Researcher: The target is a DUF3347 domain-containing protein from Bacteroidota: MKTLLTFIAATLISIAASAQQNVQGMLDAYLEVKDDLVKSDSRQTALHAKEFLEILGSEKSFAEKEAMLGSVRKIAQTNDIEKQRTAFAELSVMMWTLVKNAGKISYDVYYQYCPMKKAYWLSREASIKNPYYGSSMLTCGKVSDKKMK

The starting antibody Fv, with heavy (HC) and light (LC) chains each numbered sequentially, is: VH: DVQLQESGPSLVKPSQTLSLTCSVTGDSITRDSWSWIRKFPGNRLEYMGYVLSDGFTYYNPSLKSRISITRDTSKNQYYLDLNSVTTEDTATYYCANNQGGYWGQGTLVTVSA VL: DIVLTQSPATLSVTPGNSVSLSCRASQSVDDYLHWYQQKSHESPRLLIKYADTLESGIPSRFRGRGRGTRFRLSINSVETEDFGMYFCQQLMTQPRTFGGGTKLEIK

This is the structural model for those sequences.
């Protein structure tokens, strides 16, 4: 009787942790790609996008999955930073949909907007570090929405 | 391999416009952002401005009324025009990509009567 | 404008010894600081990106560190080809600015 109850409790904890980490894991991978684009590092962007493809491909089906795979694949398959940034803009809108509709996440998330690119991104910081221009217009943008921890 | 080469006059008279060309080989200029930097006598470097891959420009405020940076994607070239030069504009002029990994060899421009 | 102050202005070293060059910013630039080398009659050569990332093709004896307002470039076991000028550059706040340089010369 005690052993069966222990297995049930461990199983429930494992399932809940896996569900939270799946959304959290995708967001963590997204933010690594974002940070590479802020540094204008197209090679690291492609490498981190390949890692994101593995994380995303292992996820159970959800509405945005195939569209997100398409965008992340575009980022992973090139070293052309402008092509990476165009696909990243598409990815960012879908990533916000996931994060906004998720349960608990482990940090604050800011949905940010660049008027010059007319595109969004997510950040852990309210301060602006623009992934579409990097250091050429690093602080160009504003917070448009947020999800608190 | 990406290579940059500056070209233009080595001597310009005061009050005239300094015009330089940067020729880029080994990649399309539409894939990167491109800058002009100058080095004064005495080893002081100044970042003059740049043109982004989407055509947007930034100019150092110290030069804003005098500087223009343009490009011709069909020739794979970008340009510096600096108006109303004085002897204080005597410097070695470099073209480079914005990340700093590629530089031209530099061209000395002397402004004197 | 962000002022970058490099020290010392000149550093004399015997090949084989190690050195450390300083760059201080007048306000925080996070890790948005590059290091360049410029030898006589050559163009600047990018050594270190974003405070601590070695540029491809640069020898591992070069190491950058720092964040905020204080940055250092270290050269472990200086070689004869390392003599020349070293500049830091910030690229966080427009306009981008350079330090005044440190001349590394043979002792």
């Amino acid at each position: 009787m005690k052993t069966l109850l222990t297995f049930i409790a461990a199983t429930l904890i494992s399932i809940a942790a896996s569900a939270q980490q799946n959304v959290q894991g995708m967001l963590d991978a997204y933010l690594e790609v974002k940070d590479d684009l802020v540094k204008s590092d197209s090679r690291q962007t492609a490498l981190h996008a390949k890692e994101f493809l593995e994380i995303l491909g292992s996820e159970k089906s959800f509405a945005e999955k195939e569209a997100m795979l398409g965008s992340v694949r575009k980022i992973a398959q090139t070293n052309d930073i402008e092509k990476q940034r165009t696909a990243f803009a598409e990815l960012s809108v879908m990533m916000w949909t996931l994060v906004k509709n998720a349960g608990k996440i482990s940090y604050d998330v800011y949905y940010q907007y660049c008027p010059m690119k007319k595109a969004y991104w997510l950040s852990r910081e309210a301060s602006i570090k623009n992934p579409y221009y990097g250091s050429s217009m690093l602080t160009c943008g504003k917070v448009s929405d947020k999800k608190m921890k | 391999d990406v290579q940059l080469q500056e070209s233009g006059p080595s001597l310009v008279k005061p009050s005239q416009t300094l015009s330089l060309t940067c020729s880029v080989t080994g990649d399309s200029i539409t894939r990167d952002s491109w800058s002009w930097i100058r080095k004064f006598p005495g080893n002081r470097l100044e970042y003059m401005g740049y043109v982004l891959s989407d055509g947007f420009t930034y100019y150092n405020p110290s030069l804003k009324s005098r500087i223009s940076i343009t490009r011709d994607t069909s020739k794979n070239q970008y340009y510096l025009d600096l108006n109303s030069v004085t002897t204080e504009d005597t410097a070695t002029y470099y073209c480079a990509n914005n990340q700093g990994g590629y530089w031209g060899q530099g061209t000395l421009v002397t402004v004197s009567a | 404008d962000i002022v970058l102050t490099q020290s010392p202005a000149t550093l004399s070293v015997t090949p084989g010894n190690s050195v450390s060059l300083s760059c201080r910013a007048s306000q925080s630039v996070d890790d948005y600081l590059h290091w360049y080398q410029q030898k006589s009659h050559e163009s600047p050569r990018l050594l270190i990106k974003y405070a601590d990332t070695l540029e491809s093709g640069i020898p591992s004896r070069f190491r950058g560190r720092g964040r905020g307002t204080r940055f250092r470039l270290s050269i472990n076991s200086v070689e004869t080809e390392d003599f020349g000028m070293y500049f830091c550059q910030q690229l966080m706040t427009q306009p981008r600015t350079f330090g005044g340089g440190t001349k590394l010369e043979i002792k």

Modeller: The structures and effects discussed here are model predictions, plausible but untested by experiment.

Researcher: Following HC Asp54Ile, how does predicted binding compare with the starting design?

Modeller: It is predicted to be worse. In CDR-H2, the aspartate hydrogen-bonds to the target's Tyr133. Isoleucine rests against target Met116 and Tyr133 but cannot make that bond, and LC Gln94 also loses its bond to the target backbone. The added greasy contact apparently fails to compensate.

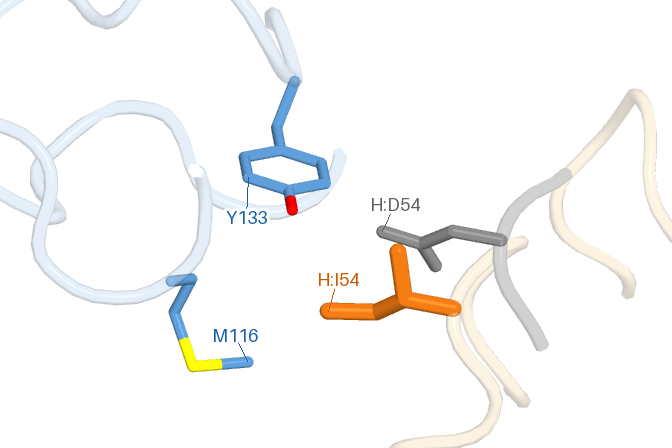
HC Asp54Ile beside Met116 and Tyr133, with the old side chain gray, the new one orange and target residues blue. The close-ups each come from a single predicted structure, whose polar contacts are dashed; the text counts only contacts that most of the models share.

Researcher: Would LC Tyr32Thr be worth keeping?

Modeller: No, predicted binding declines sharply. This CDR-L1 tyrosine lies against the target's Lys39 and Leu138, and with threonine the model cannot place the antibody reliably. A short side chain probably cannot replace the ring's broad surface.

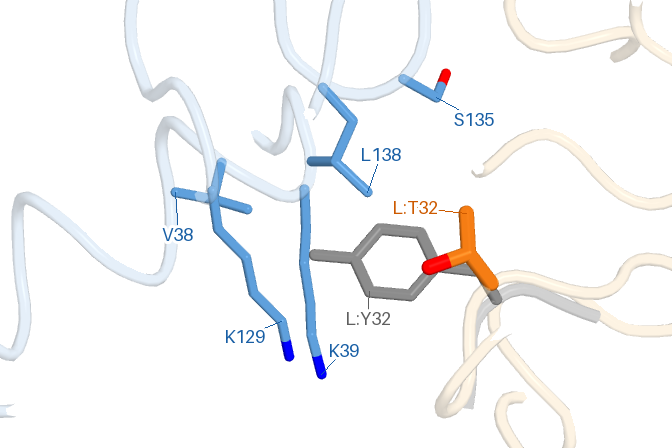
LC Tyr32Thr with target Lys39, Lys129 and Leu138.

Researcher: Does HC Tyr50Asn weaken or strengthen the modelled grip?

Modeller: It strengthens the modelled grip, and this design becomes the current lead. The CDR-H2 tyrosine touches target Ser136 and bonds to its backbone, whereas asparagine only grazes it. HC Leu52 takes over from HC Phe56 against target Met137. Losing a bond doesn't explain a gain, though less bulk may let the target loop settle better.

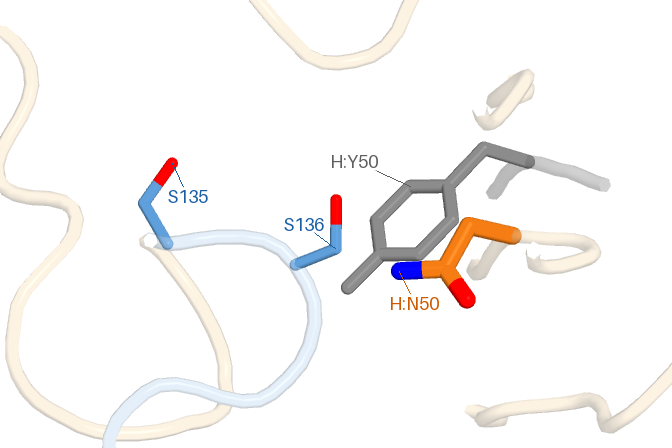
HC Tyr50Asn near target Ser135 and Ser136.

Researcher: How would binding shift with HC Asn50Gly/LC Tyr50Gly?

Modeller: It would probably not shift, so the current lead stays. Neither glycine keeps a steady contact. The asparagine has little to lose, but the CDR-L2 tyrosine gives up both its packing against target Lys39 and a bond to that backbone. Those contacts may be dispensable, unless the two mutations offset each other.

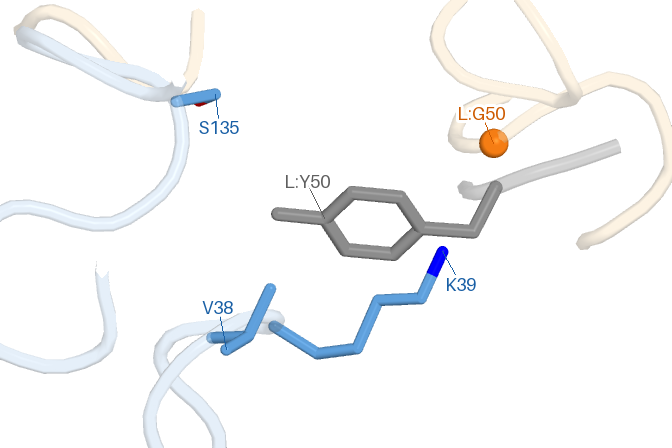
LC Tyr50Gly near target Val38 and Lys39.

Researcher: Good or bad for predicted binding: LC Asp30Ser/LC Tyr50His?

Modeller: Very bad, by the prediction. Serine in CDR-L1 gives up the salt bridge to target Lys129, while histidine still touches target Lys39 but loses the backbone bond. Since the glycine pair tolerates losing that bond, I suspect the salt bridge, though neither mutation is isolated.

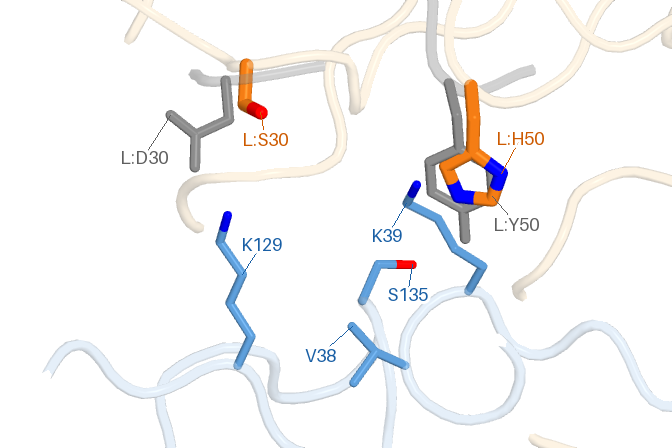
LC Asp30Ser/LC Tyr50His with target Lys39 and Lys129.

Researcher: Following HC Arg31Tyr/LC Asp30Gly, how does the design compare with the current lead?

Modeller: It is predicted to bind far worse, with no trustworthy placement on the target. The pair removes the charges behind two salt bridges, from CDR-H1 to target Asp80 and from CDR-L1 to target Lys129. Either loss, or both, could be responsible.

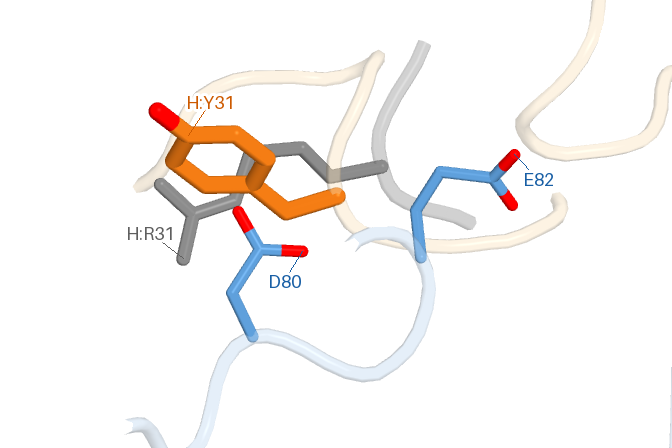
HC Arg31Tyr near target Asp80 and Glu82.

Researcher: If LC Arg96Met were adopted, would it be worth keeping?

Modeller: Yes, predicted binding improves, making this the current lead. The CDR-L3 arginine hydrogen-bonds to target Ser135, while methionine simply nestles against it. New bonds form nearby, from the LC Leu91 backbone to Ser135 and from HC Ser33 to target Ser136. A flexible, neutral side chain may seat this loop better without burying a charge.

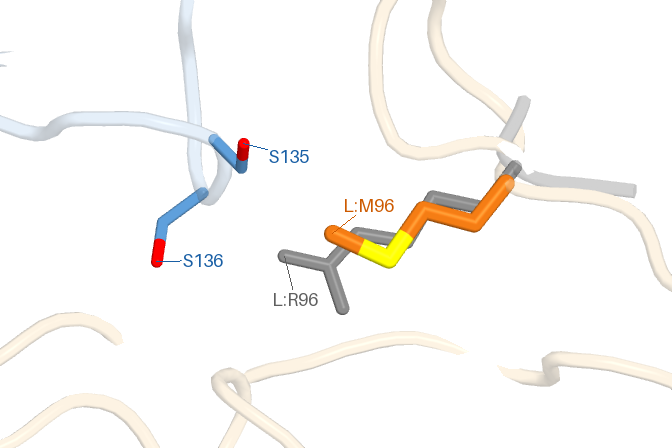
LC Arg96Met beside target Ser135 and Ser136.

Researcher: Does HC Asp54Asn/LC Tyr50Met weaken or strengthen the grip?

Modeller: It greatly weakens the modelled grip. Asparagine retains the bond and packing with target Tyr133, and methionine stays against target Lys39, losing only the backbone bond. These contacts hardly explain so large a drop. The aspartate's charge may matter, which would also fit the isoleucine result.

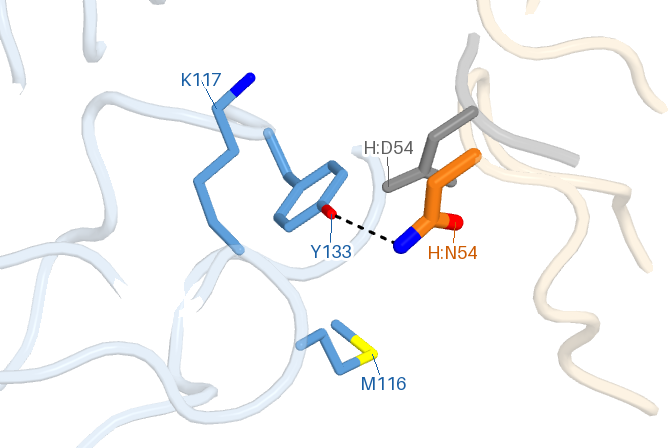
HC Asp54Asn with target Met116, Lys117 and Tyr133.

Researcher: How would binding shift if the binder took on LC Tyr32Glu?

Modeller: It would likely weaken. In the current lead, the ring touches target Val38, Lys39, Lys129 and Leu138. Glutamate gains a salt bridge to Lys129 and keeps Leu138, but leaves Val38 and Lys39. As with threonine, the missing aromatic surface seems costly, even with a matching charge.

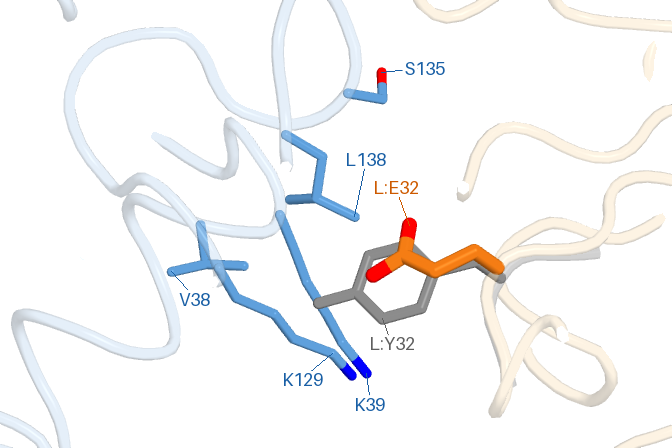
LC Tyr32Glu among target Val38, Lys39, Lys129 and Leu138.

Researcher: Good or bad: LC Leu91Phe?

Modeller: Very bad for predicted binding. This CDR-L3 position still touches target Ser135, but its backbone bond disappears. LC Met96 also leaves Ser135, HC Gln99 leaves target Ser40, and LC Tyr50 loses its bond to target Lys39. Such scattered losses suggest the ring wedges the surfaces apart.

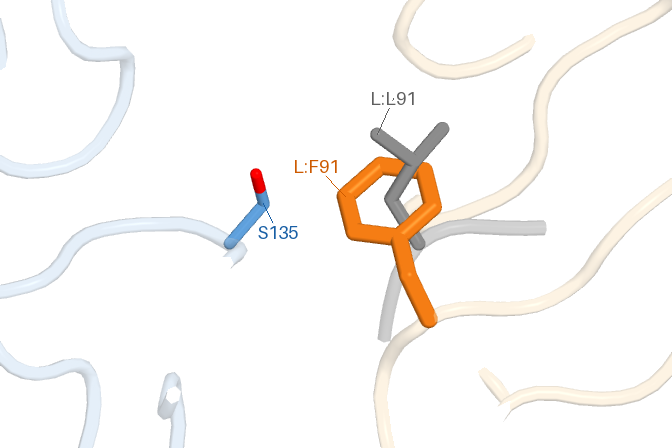
LC Leu91Phe next to target Ser135.

Researcher: Following HC Ser33Trp/HC Asn50Phe, how does the design compare?

Modeller: It is expected to bind far worse than the current lead. In CDR-H1, tryptophan trades serine's bond to target Ser136 for one to target Glu82, and leans on Tyr133 and Ser136. Phenylalanine meets target Ser136 and Met137, but HC Leu52 loses both. Together, the rings probably crowd out a better-fitting arrangement.

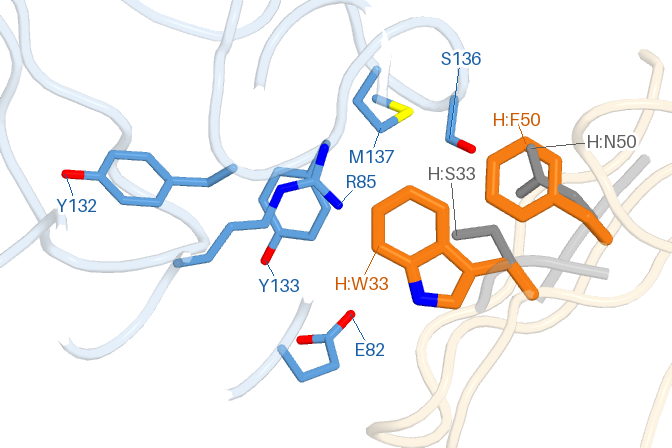
HC Ser33Trp/HC Asn50Phe with target Glu82, Tyr133, Ser136 and Met137.

Researcher: Would HC Ser53Lys be worth keeping?

Modeller: No, predicted binding declines. The CDR-H2 serine hydrogen-bonds to Glu82, on a target helix. Lysine still touches Glu82 but bonds to the target's Tyr132 backbone instead, and comes close to target Arg85. The lost bond and repulsion between positive charges are plausible causes.

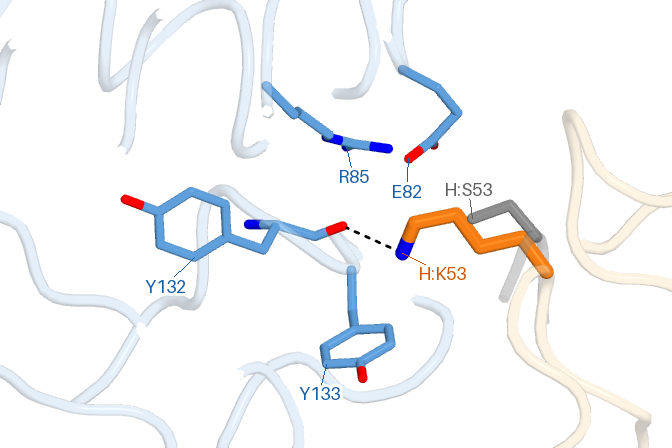
HC Ser53Lys near target Glu82, Arg85 and Tyr132.

Researcher: Does HC Asp32Gly/LC Tyr32Phe weaken or strengthen the grip?

Modeller: It strengthens the predicted grip, and both mutations enter the current lead. The CDR-H1 aspartate has no steady contact, whereas glycine's backbone bonds to target Glu82, which HC Arg31 now touches too. Removing an acid near Glu82 may ease that approach. Phenylalanine preserves the tyrosine's contacts, so the hydroxyl looks unnecessary. Neither mutation can take the credit alone.

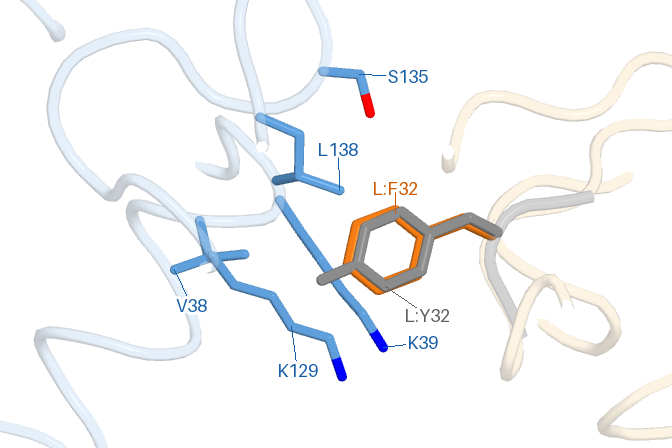
LC Tyr32Phe among target Val38, Lys39, Lys129 and Leu138.

Researcher: How would binding shift with HC Ser53Leu?

Modeller: It would likely weaken. Leucine lies against target Glu82 and Tyr133 but cannot replace serine's hydrogen bond. HC Gly32 also loses its bond to Glu82, and HC Arg31 loses packing there and on target Asp80. Taken with lysine, this suggests a spot suited to a small hydrogen-bond donor.

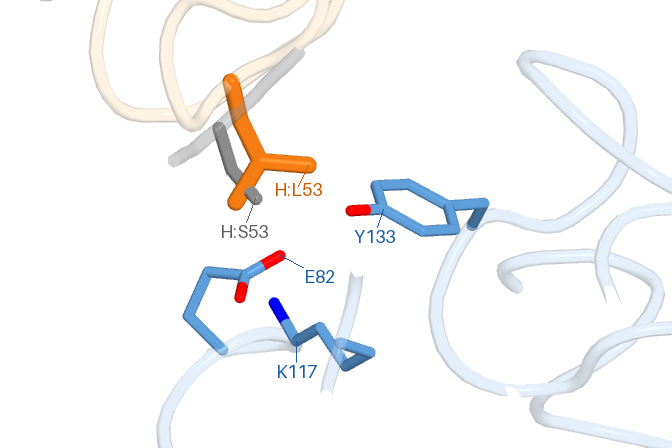
HC Ser53Leu beside target Glu82 and Tyr133.

Researcher: Good or bad: HC Phe56Ser/LC Asp31His?

Modeller: Bad, in the prediction. Serine in CDR-H2 scarcely reaches target Met116, which the ring covers, and histidine in CDR-L1 gives up the salt bridge to target Lys39. HC Asp54 also loses target Tyr133. Both mutations remove well-matched chemistry, so either could explain the decline.

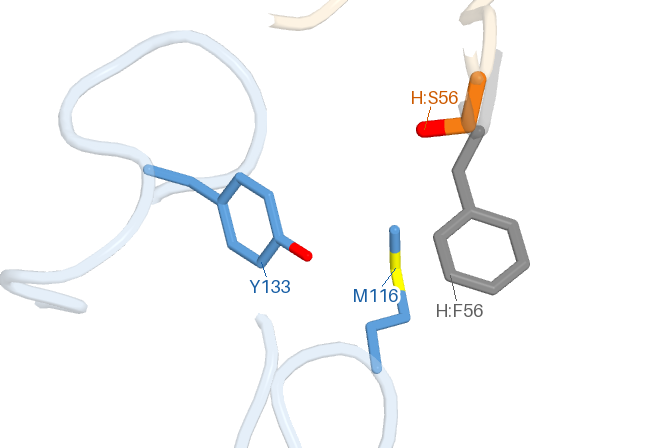
HC Phe56Ser near target Met116 and Tyr133.

Researcher: Which design is best overall?

Modeller: The one carrying HC Asp32Gly/HC Tyr50Asn/LC Tyr32Phe/LC Arg96Met. It is predicted to bind far better than the start, with a confidently modelled interface: VH: DVQLQESGPSLVKPSQTLSLTCSVTGDSITRGSWSWIRKFPGNRLEYMGNVLSDGFTYYNPSLKSRISITRDTSKNQYYLDLNSVTTEDTATYYCANNQGGYWGQGTLVTVSA VL: DIVLTQSPATLSVTPGNSVSLSCRASQSVDDFLHWYQQKSHESPRLLIKYADTLESGIPSRFRGRGRGTRFRLSINSVETEDFGMYFCQQLMTQPMTFGGGTKLEIK

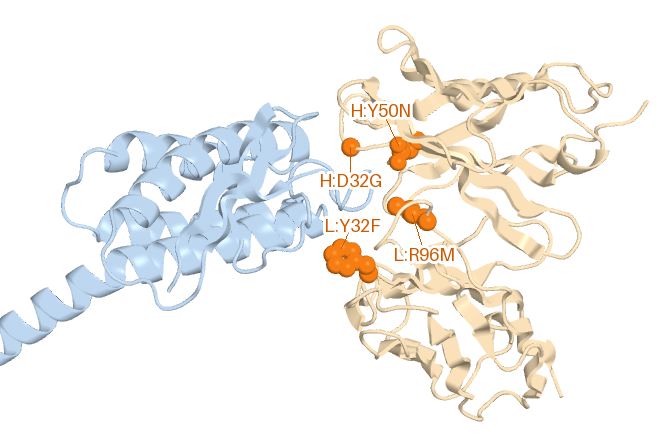
The final complex, with the target pale blue, the binder pale orange and side chains that differ from the start as orange spheres.

Researcher: What does this target want from a binder?

Modeller: Around the target loop holding Ser135 and Ser136, the predictions favor modest, uncharged side chains: serine at HC 33, asparagine at HC 50, leucine at LC 91 and methionine at LC 96. They also favor an aromatic ring at LC 32, spanning target Val38, Lys39, Lys129 and Leu138.

Target Glu82 suits a small donor at HC 53, probably helped by glycine at HC 32, and target Tyr133 suits aspartate at HC 54. On evidence from paired mutations only, the predictions support keeping HC Phe56 against target Met116, along with the salt bridges from LC Asp30, LC Asp31 and HC Arg31 to target Lys129, Lys39 and Asp80, respectively.

They disfavor extra rings around the serine loop, removing the ring at LC 32, positive charge near target Arg85, and trading the hydrogen bonds at HC 53 or HC 54 for greasy bulk.